Biochemist: The target is the subtilin biosynthesis sensor protein SpaK from Butyrivibrio, possibly just one domain of it.

Target sequence: MNYKTIDELNNFDFSESVISEVETMNGTFHLWLDNVTILPECSCNRDIRVMRANGFLLSVSNPGIQEFIEEGYKRYNADNVLQESVDDRILAKDEYAAMFKTFPYGTIYSIKKKENTYVFSIDANDRCYEITVSGSGDVEEWDRFLVKE

Starting minibinder sequence: NNEPPKSMRIRMTIFPSGSYELDILEQFGEPPFTSKRIFVFFENFLQMVNWLIRWFREKGDEEVVRKLLEIRELGIEEGERELNELFRAIAKR

Here is the predicted structure of the unmutated complex.
């Protein structure tokens, strides 16, 4: 890819980005995204303004999935009468790969880094998922800048 | 607990019948977040906007309430566009 940054996760805004693929390969966690916002602070952003990218690869090195939560929800009518209640579910490790296969066309709510921990909040399958991944660093790669409309 | 959310997003579904559903996600605290997600169904536009006004009043969000009061006076098509703009603005706070 034409552009690459290392440990610059916070120089991107992933909200509303669209997932094309999630995979773990060769000891790396890979997240392929469309519609990523590139902030002016990004070292590759020479245009000193907010830009966009498609075909964006986020990689986390030496990944360890610490927790993978399928969040519950409640459904109400207009009079605030409860219609449905679904509890949070913690996925088992043998469910991870199958769940990742369902994520294409889902959207990112947020991706946050705190020290060596990455938290992905993902809207997919009419559900919300929160995935906590330990890792030694992040790499961002894309081919070209698009103008933000 | 009356702790305000760290972030909030609202998505609106408009059904061909003229009914609506709101998908409201609130996240609290620091990562990993505590989340609250609700879906609310409405028979019509006015019912939905009145529900939102009450909901944001209870949260004490007077700026959003003021905008919702303005939106309530619009025709349905313009009101739907203005609601989506408001929801986008809320998500970016």
């Amino acid at each position: 890819m034409n552009y690459k940054t290392i440990d610059e996760l916070n120089n991107f805004d992933f909200s509303e980005s669209v997932i094309s693929e999630v995979e773990t390969m060769n000891g790396t966690f890979h997240l392929w995204l469309d519609n990523v916002t590139i902030l002016p602070e990004c070292s590759c952003n020479r245009d000193i303004r907010v830009m966009r990218a498609n075909g964006f690869l986020l990689s986390v090195s030496n990944p360890g999935i610490q927790e993978f939560i399928e969040e519950g929800y409640k459904r109400y009518n207009a009079d605030n009468v409860l219609q449905e209640s679904v509890d949070d579910r913690i996925l088992a490790k043998d469910e991870y790969a199958a769940m990742f296969k369902t994520f294409p066309y889902g959207t990112i709510y947020s991706i946050k880094k705190k020290e060596n921990t990455y938290v992905f909040s993902i809207d997919a399958n009419d559900r919300c998922y929160e995935i906590t991944v330990s890792g030694s660093g992040d790499v961002e790669e894309w081919d070209r800048f698009l103008v933000k409309e | 607990n009356n702790e305000p959310p760290k972030s909030m997003r609202i998505r609106m579904t408009i059904f061909p019948s003229g009914s609506y559903e709101l998908d409201i996600l609130e996240q609290f605290g620091e990562p990993p977040f505590t989340s609250k997600r609700i879906f609310v169904f409405f028979e019509n536009f006015l019912q939905m906007v009145n529900w939102l006004i009450r909901w944001f009043r209870e949260k004490g969000d007077e700026e959003v309430v003021r905008k919702l009061l303005e939106i309530r006076e619009l025709g349905i098509e313009e009101g739907e566009r203005e609601l989506n703009e408001l929801f986008r603005a809320i998500a970016k706070r």

Structural biologist: The structures and effects on binding are all computed rather than measured, so treat them as a prediction model's plausible guesses.

Biochemist: What does F33Y do in the binder?

Structural biologist: F33, in a loop, rests against target K112 and makes a backbone hydrogen bond to E130. By the model, the mutant is about as likely to bind as the parent, the best design so far. Y33 only grazes those residues and their neighbours, so the original contacts seem dispensable.

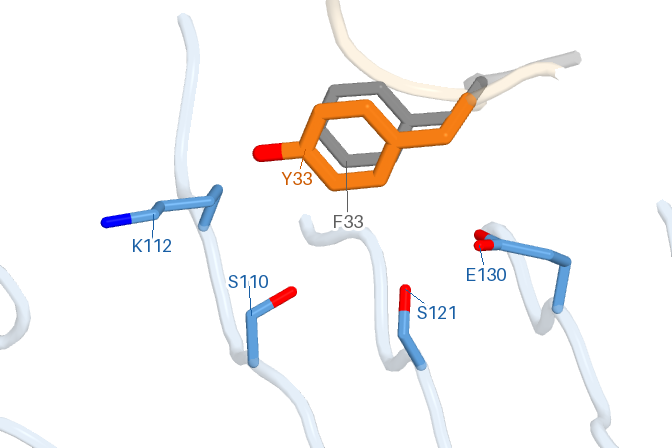
F33Y near target K112 and E130, with the old side chain gray, the new one orange and target residues blue. The close-ups each come from a single predicted structure, whose polar contacts are dashed; only those that persist from model to model count as bonds in the text.

Biochemist: And R9M, on the binder's first strand?

Structural biologist: R9 lies against target Y109 and forms a salt bridge with D123. The predicted chance of binding holds steady. Methionine still touches Y109, though binder S7 and Q27 lose contact with it. The charge appears optional.

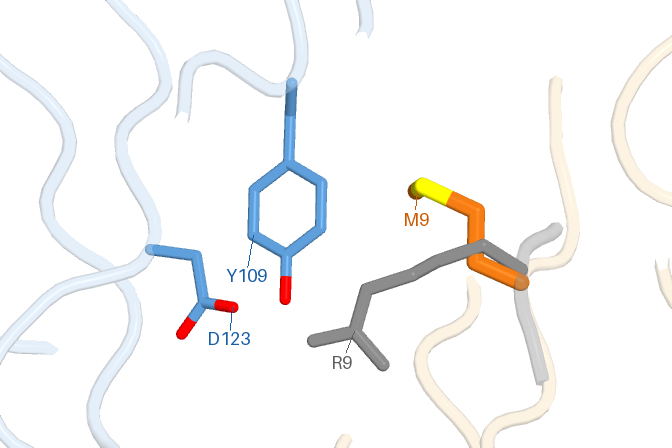
R9M with target Y109 and D123.

Biochemist: What about R37K, on the third strand?

Structural biologist: R37 touches target Y73, R127 and C128, bridges to D123, and hydrogen-bonds to the backbones of K74 and R127. The model finds binding no more or less likely. Lysine keeps only the Y73 contact and the backbone pairing with K74, suggesting arginine's extra reach adds little.

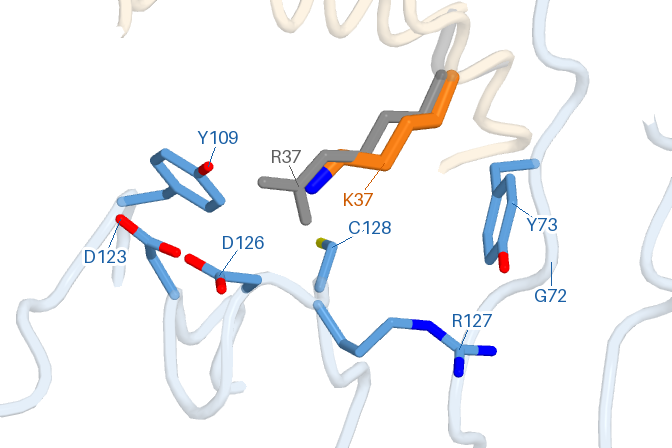
R37K with target Y73, D123, R127 and C128.

Biochemist: How does E21L fare?

Structural biologist: E21, on the second strand, forms a salt bridge with target R75. Binding is about equally likely in the model. Leucine makes no lasting target contact, so this bridge seems expendable too, perhaps because water competes for such charges.

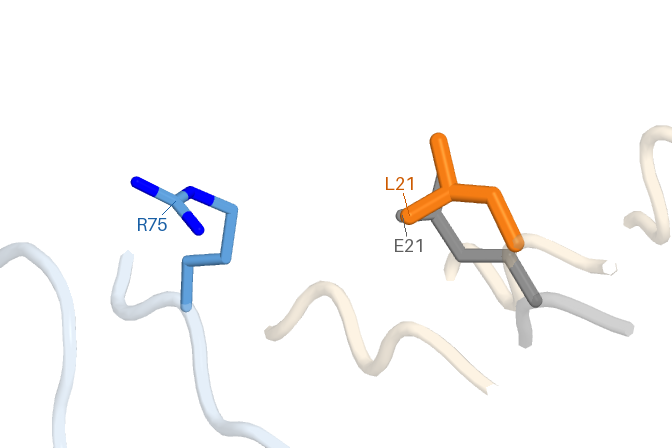
E21L with target R75.

Biochemist: What happens with P31A+R37Y+F42W?

Structural biologist: Besides R37, that replaces P31, a loop residue against target K112 and V119, and F42, a third-strand residue against A78. This mutant is far less likely to bind, by the model, which cannot place it reliably. Bulkier rings might crowd the strand, or losing proline might loosen the loop, but no single substitution can be blamed.

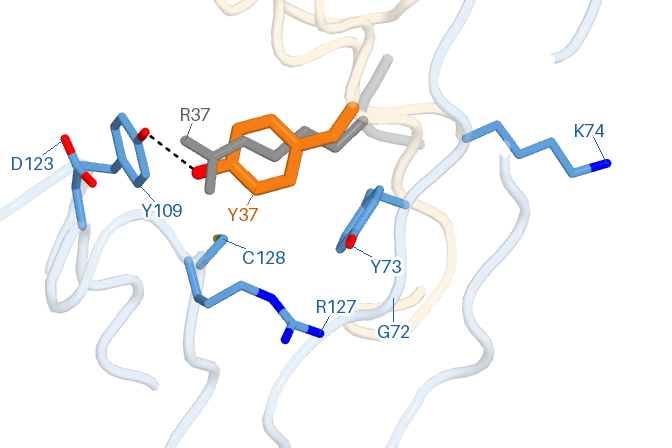
R37Y with target Y73, K74, D123 and C128.

Biochemist: And R9Y, replacing the arginine that meets target Y109 and D123?

Structural biologist: The modelled likelihood of binding hardly moves. Tyrosine keeps the Y109 contact without the salt bridge. Binder S7 and Q27 leave Y109, while new polar contacts appear elsewhere. Arginine, methionine and tyrosine can all lie against an aromatic ring, which may explain the tolerance.

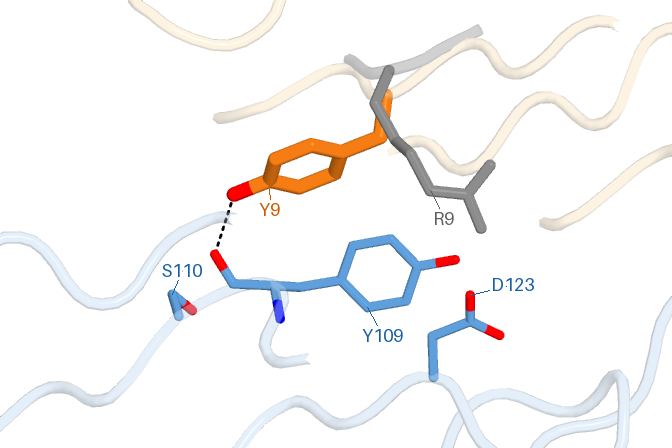
R9Y with target Y109, S110 and D123.

Biochemist: What does R54V change?

Structural biologist: R54, on the binder's first helix, just brushes target A78. By the model, binding stays about as likely. Valine has no persistent target contact, and there was presumably little to lose.

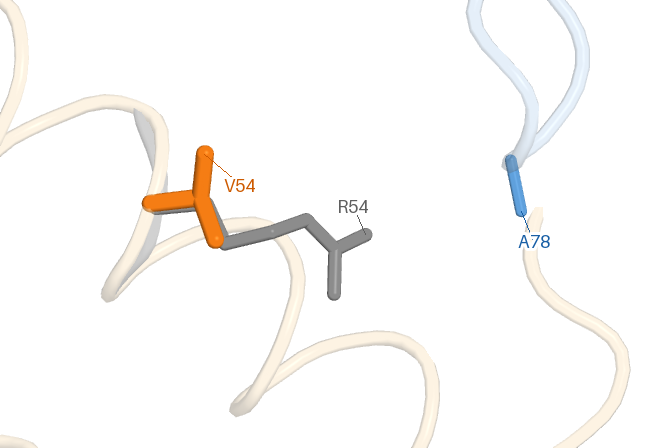
R54V with target A78.

Biochemist: And W51D, on the same helix?

Structural biologist: W51 covers target A78 and hydrogen-bonds to N80. The model rates the mutant less likely to bind. Aspartate holds on to neither, and binder F42 and Q47 also lose A78, although F41 gains N77. The large ring probably organizes a cluster around this target loop, which a small charged group cannot do.

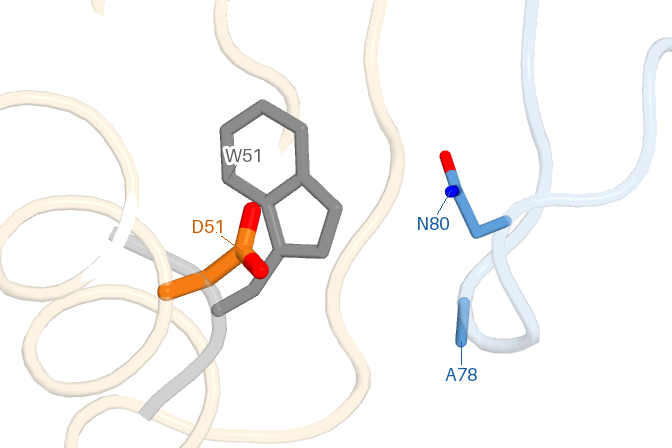
W51D with target A78 and N80.

Biochemist: How about I38W?

Structural biologist: I38, on the third strand, sits against target Y76. Binding becomes far less likely, according to the model. The binder shifts position, and W38 finds no stable target contact. Tryptophan is probably too bulky for a spot where compact isoleucine lets the strands meet.

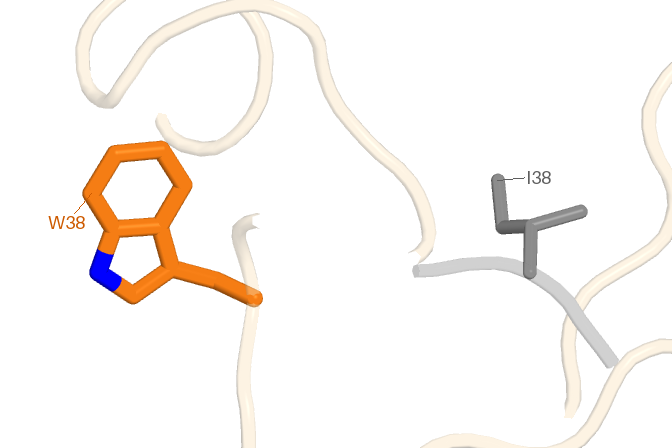
I38W, with the old binder overlaid on the new pose and no target residue close enough to draw.

Biochemist: What about F33W, at the loop position beside target K112 and E130?

Structural biologist: It is as likely to bind as the parent, near enough, by the model. W33 keeps the backbone hydrogen bond and lies against target K112, V119 and E130. This loop apparently has room for different rings without rewarding the extra contact.

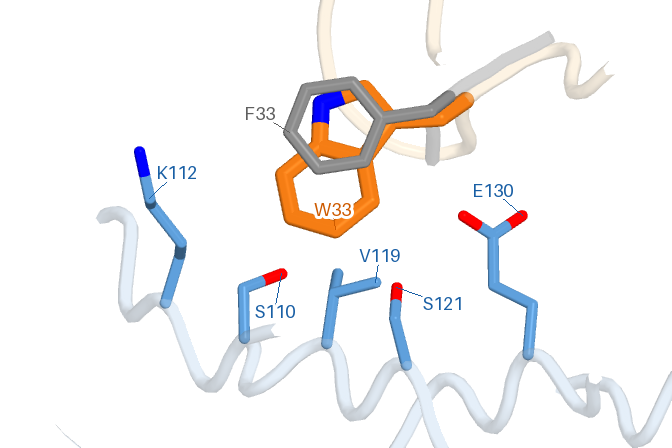
F33W with target K112, V119 and E130.

Biochemist: And E21R, reversing the charge that pairs with target R75?

Structural biologist: That makes binding less likely in the model. R21 bridges to target D126 instead, while binder F41 gains R75 and F33 loses K112. Since leucine is tolerated, the missing R75 bridge is an unlikely explanation. A positive charge beside R75 is the more plausible problem.

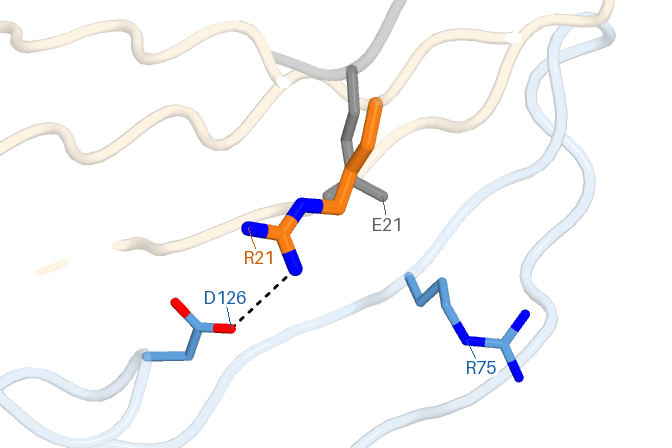
E21R with target R75 and D126.

Biochemist: What does F39V do?

Structural biologist: F39, on the third strand, lies against target Y73 and R75 and pairs its backbone with K74 and Y76. The mutant is more likely to bind, by the model, and becomes the parent. Valine gives up Y73 but keeps the rest, and binder R37 switches its salt bridge from D123 to D126. Valine's preference for strands may help, though the contacts offer no clear explanation.

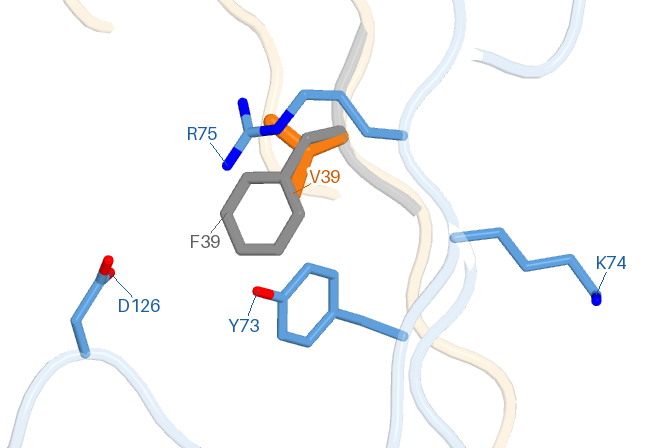
F39V with target Y73, K74, R75 and D126.

Biochemist: On that parent, what about S7M+R9Y+V39Q?

Structural biologist: Binder S7 touches and hydrogen-bonds to target Y109, R9 meets Y109 and D123, and V39 pairs with the target strand beside R75. The model makes this combination less likely to bind, so the parent stays. Q39 keeps the pairing and adds a hydrogen bond to R75, and Y9 touches Y109. However, M7 loses Y109, and binder M8 and R11 lose hydrogen bonds to the target. The first strand may be loosening. R9Y alone was tolerated in the earlier parent, which casts suspicion on the other substitutions without separating them.

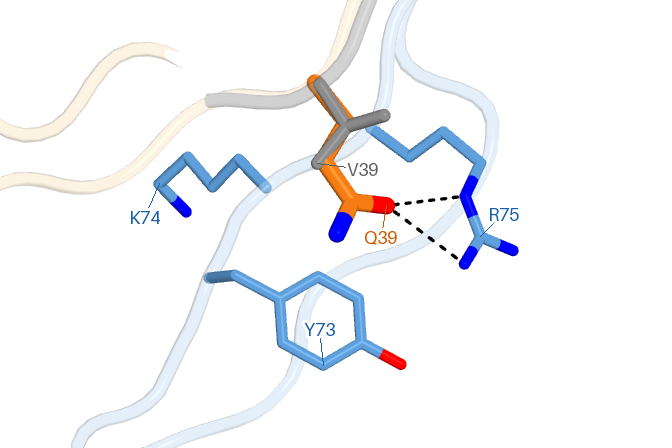
V39Q with target Y73, K74 and R75.

Biochemist: And M8R+L25K+V39F?

Structural biologist: Binder M8 makes a backbone hydrogen bond to target Y109, L25 on the second strand touches Y109 and C128, and V39 lies against R75. By the model, this mutant is more likely to bind, and it takes over as parent. R8 only skims Y109, and the restored F39 regains Y73. K25 keeps leucine's contacts and adds a salt bridge to target E71. Lysine's hydrocarbon stem and charged tip plausibly suit that mixed surface, but its contribution is not isolated.

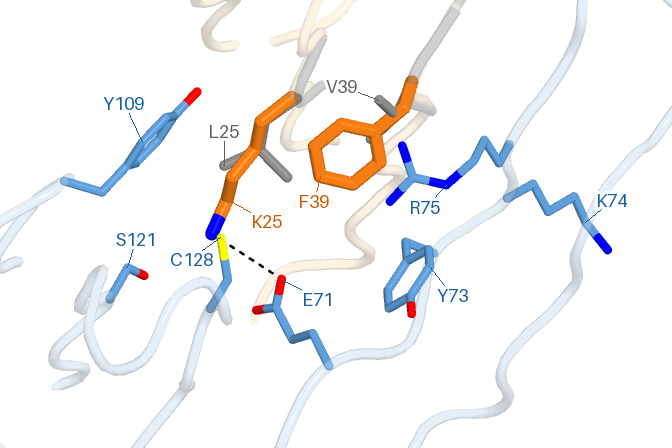
V39F and L25K with target E71, Y73, R75, Y109 and C128.

Biochemist: What happens with K25R+Q27R+L46S?

Structural biologist: K25 has the contacts just described, binder Q27 touches target Y109 and hydrogen-bonds to S121, and L46, on the first helix, has no regular target contact. Predicted binding becomes less likely, and the parent is kept. R25 leaves E71 and Y109 for D123 and D126, and R27 also bridges to D123, giving up S121. Binder R9 and F33 lose packing contacts, and S46 remains off the target. The arginines may compete for D123, or serine may weaken the binder's own fold.

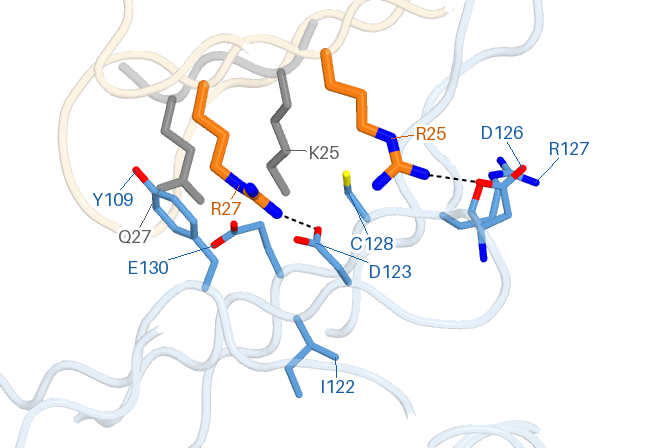
K25R and Q27R with target Y109, D123, D126 and C128.

Biochemist: Which design is best overall?

Structural biologist: The one carrying M8R+L25K, with position 39 back to phenylalanine. By the model it is far more likely to bind than the starting design, and its interface is predicted with confidence.

Final sequence: NNEPPKSRRIRMTIFPSGSYELDIKEQFGEPPFTSKRIFVFFENFLQMVNWLIRWFREKGDEEVVRKLLEIRELGIEEGERELNELFRAIAKR

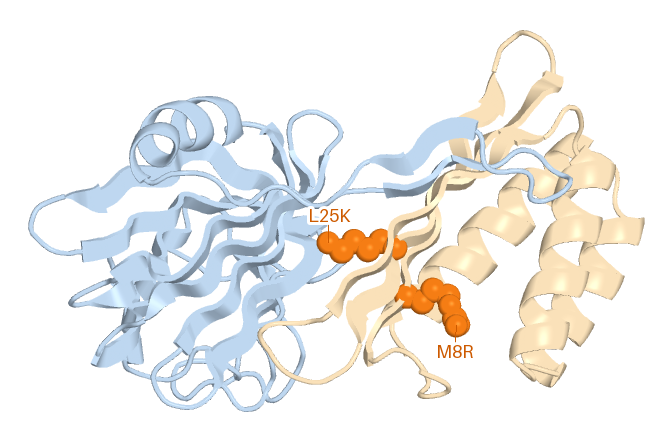
The final complex, with the target pale blue, the binder pale orange and side chains that differ from the start as orange spheres.

Biochemist: So what does this target want from a binder?

Structural biologist: The predictions favor an edge strand whose backbone, at binder positions 37, 39 and 41, pairs with target K74, Y76 and A78. They favor compact hydrophobic residues such as I38 and V40 against Y76, and a large ring like W51 joining F42 and Q47 around A78. Position 39 accepts phenylalanine or valine, and position 37 arginine or lysine.

On the neighbouring strands, the best design surrounds target Y109 with S7, R9, K25 and Q27, with K25 also reaching E71, though that lysine's benefit is seen only alongside M8R. Position 9 accepts varied long or aromatic side chains, and position 33 any of the aromatics tried. The salt bridges from positions 9, 21 and 37 each look optional.

The predictions argue against tryptophan at 38, aspartate at 51 and arginine at 21 beside target R75. More tentatively, since those substitutions come in groups, they discourage enlarging 37 and 42 together or crowding arginines around target D123.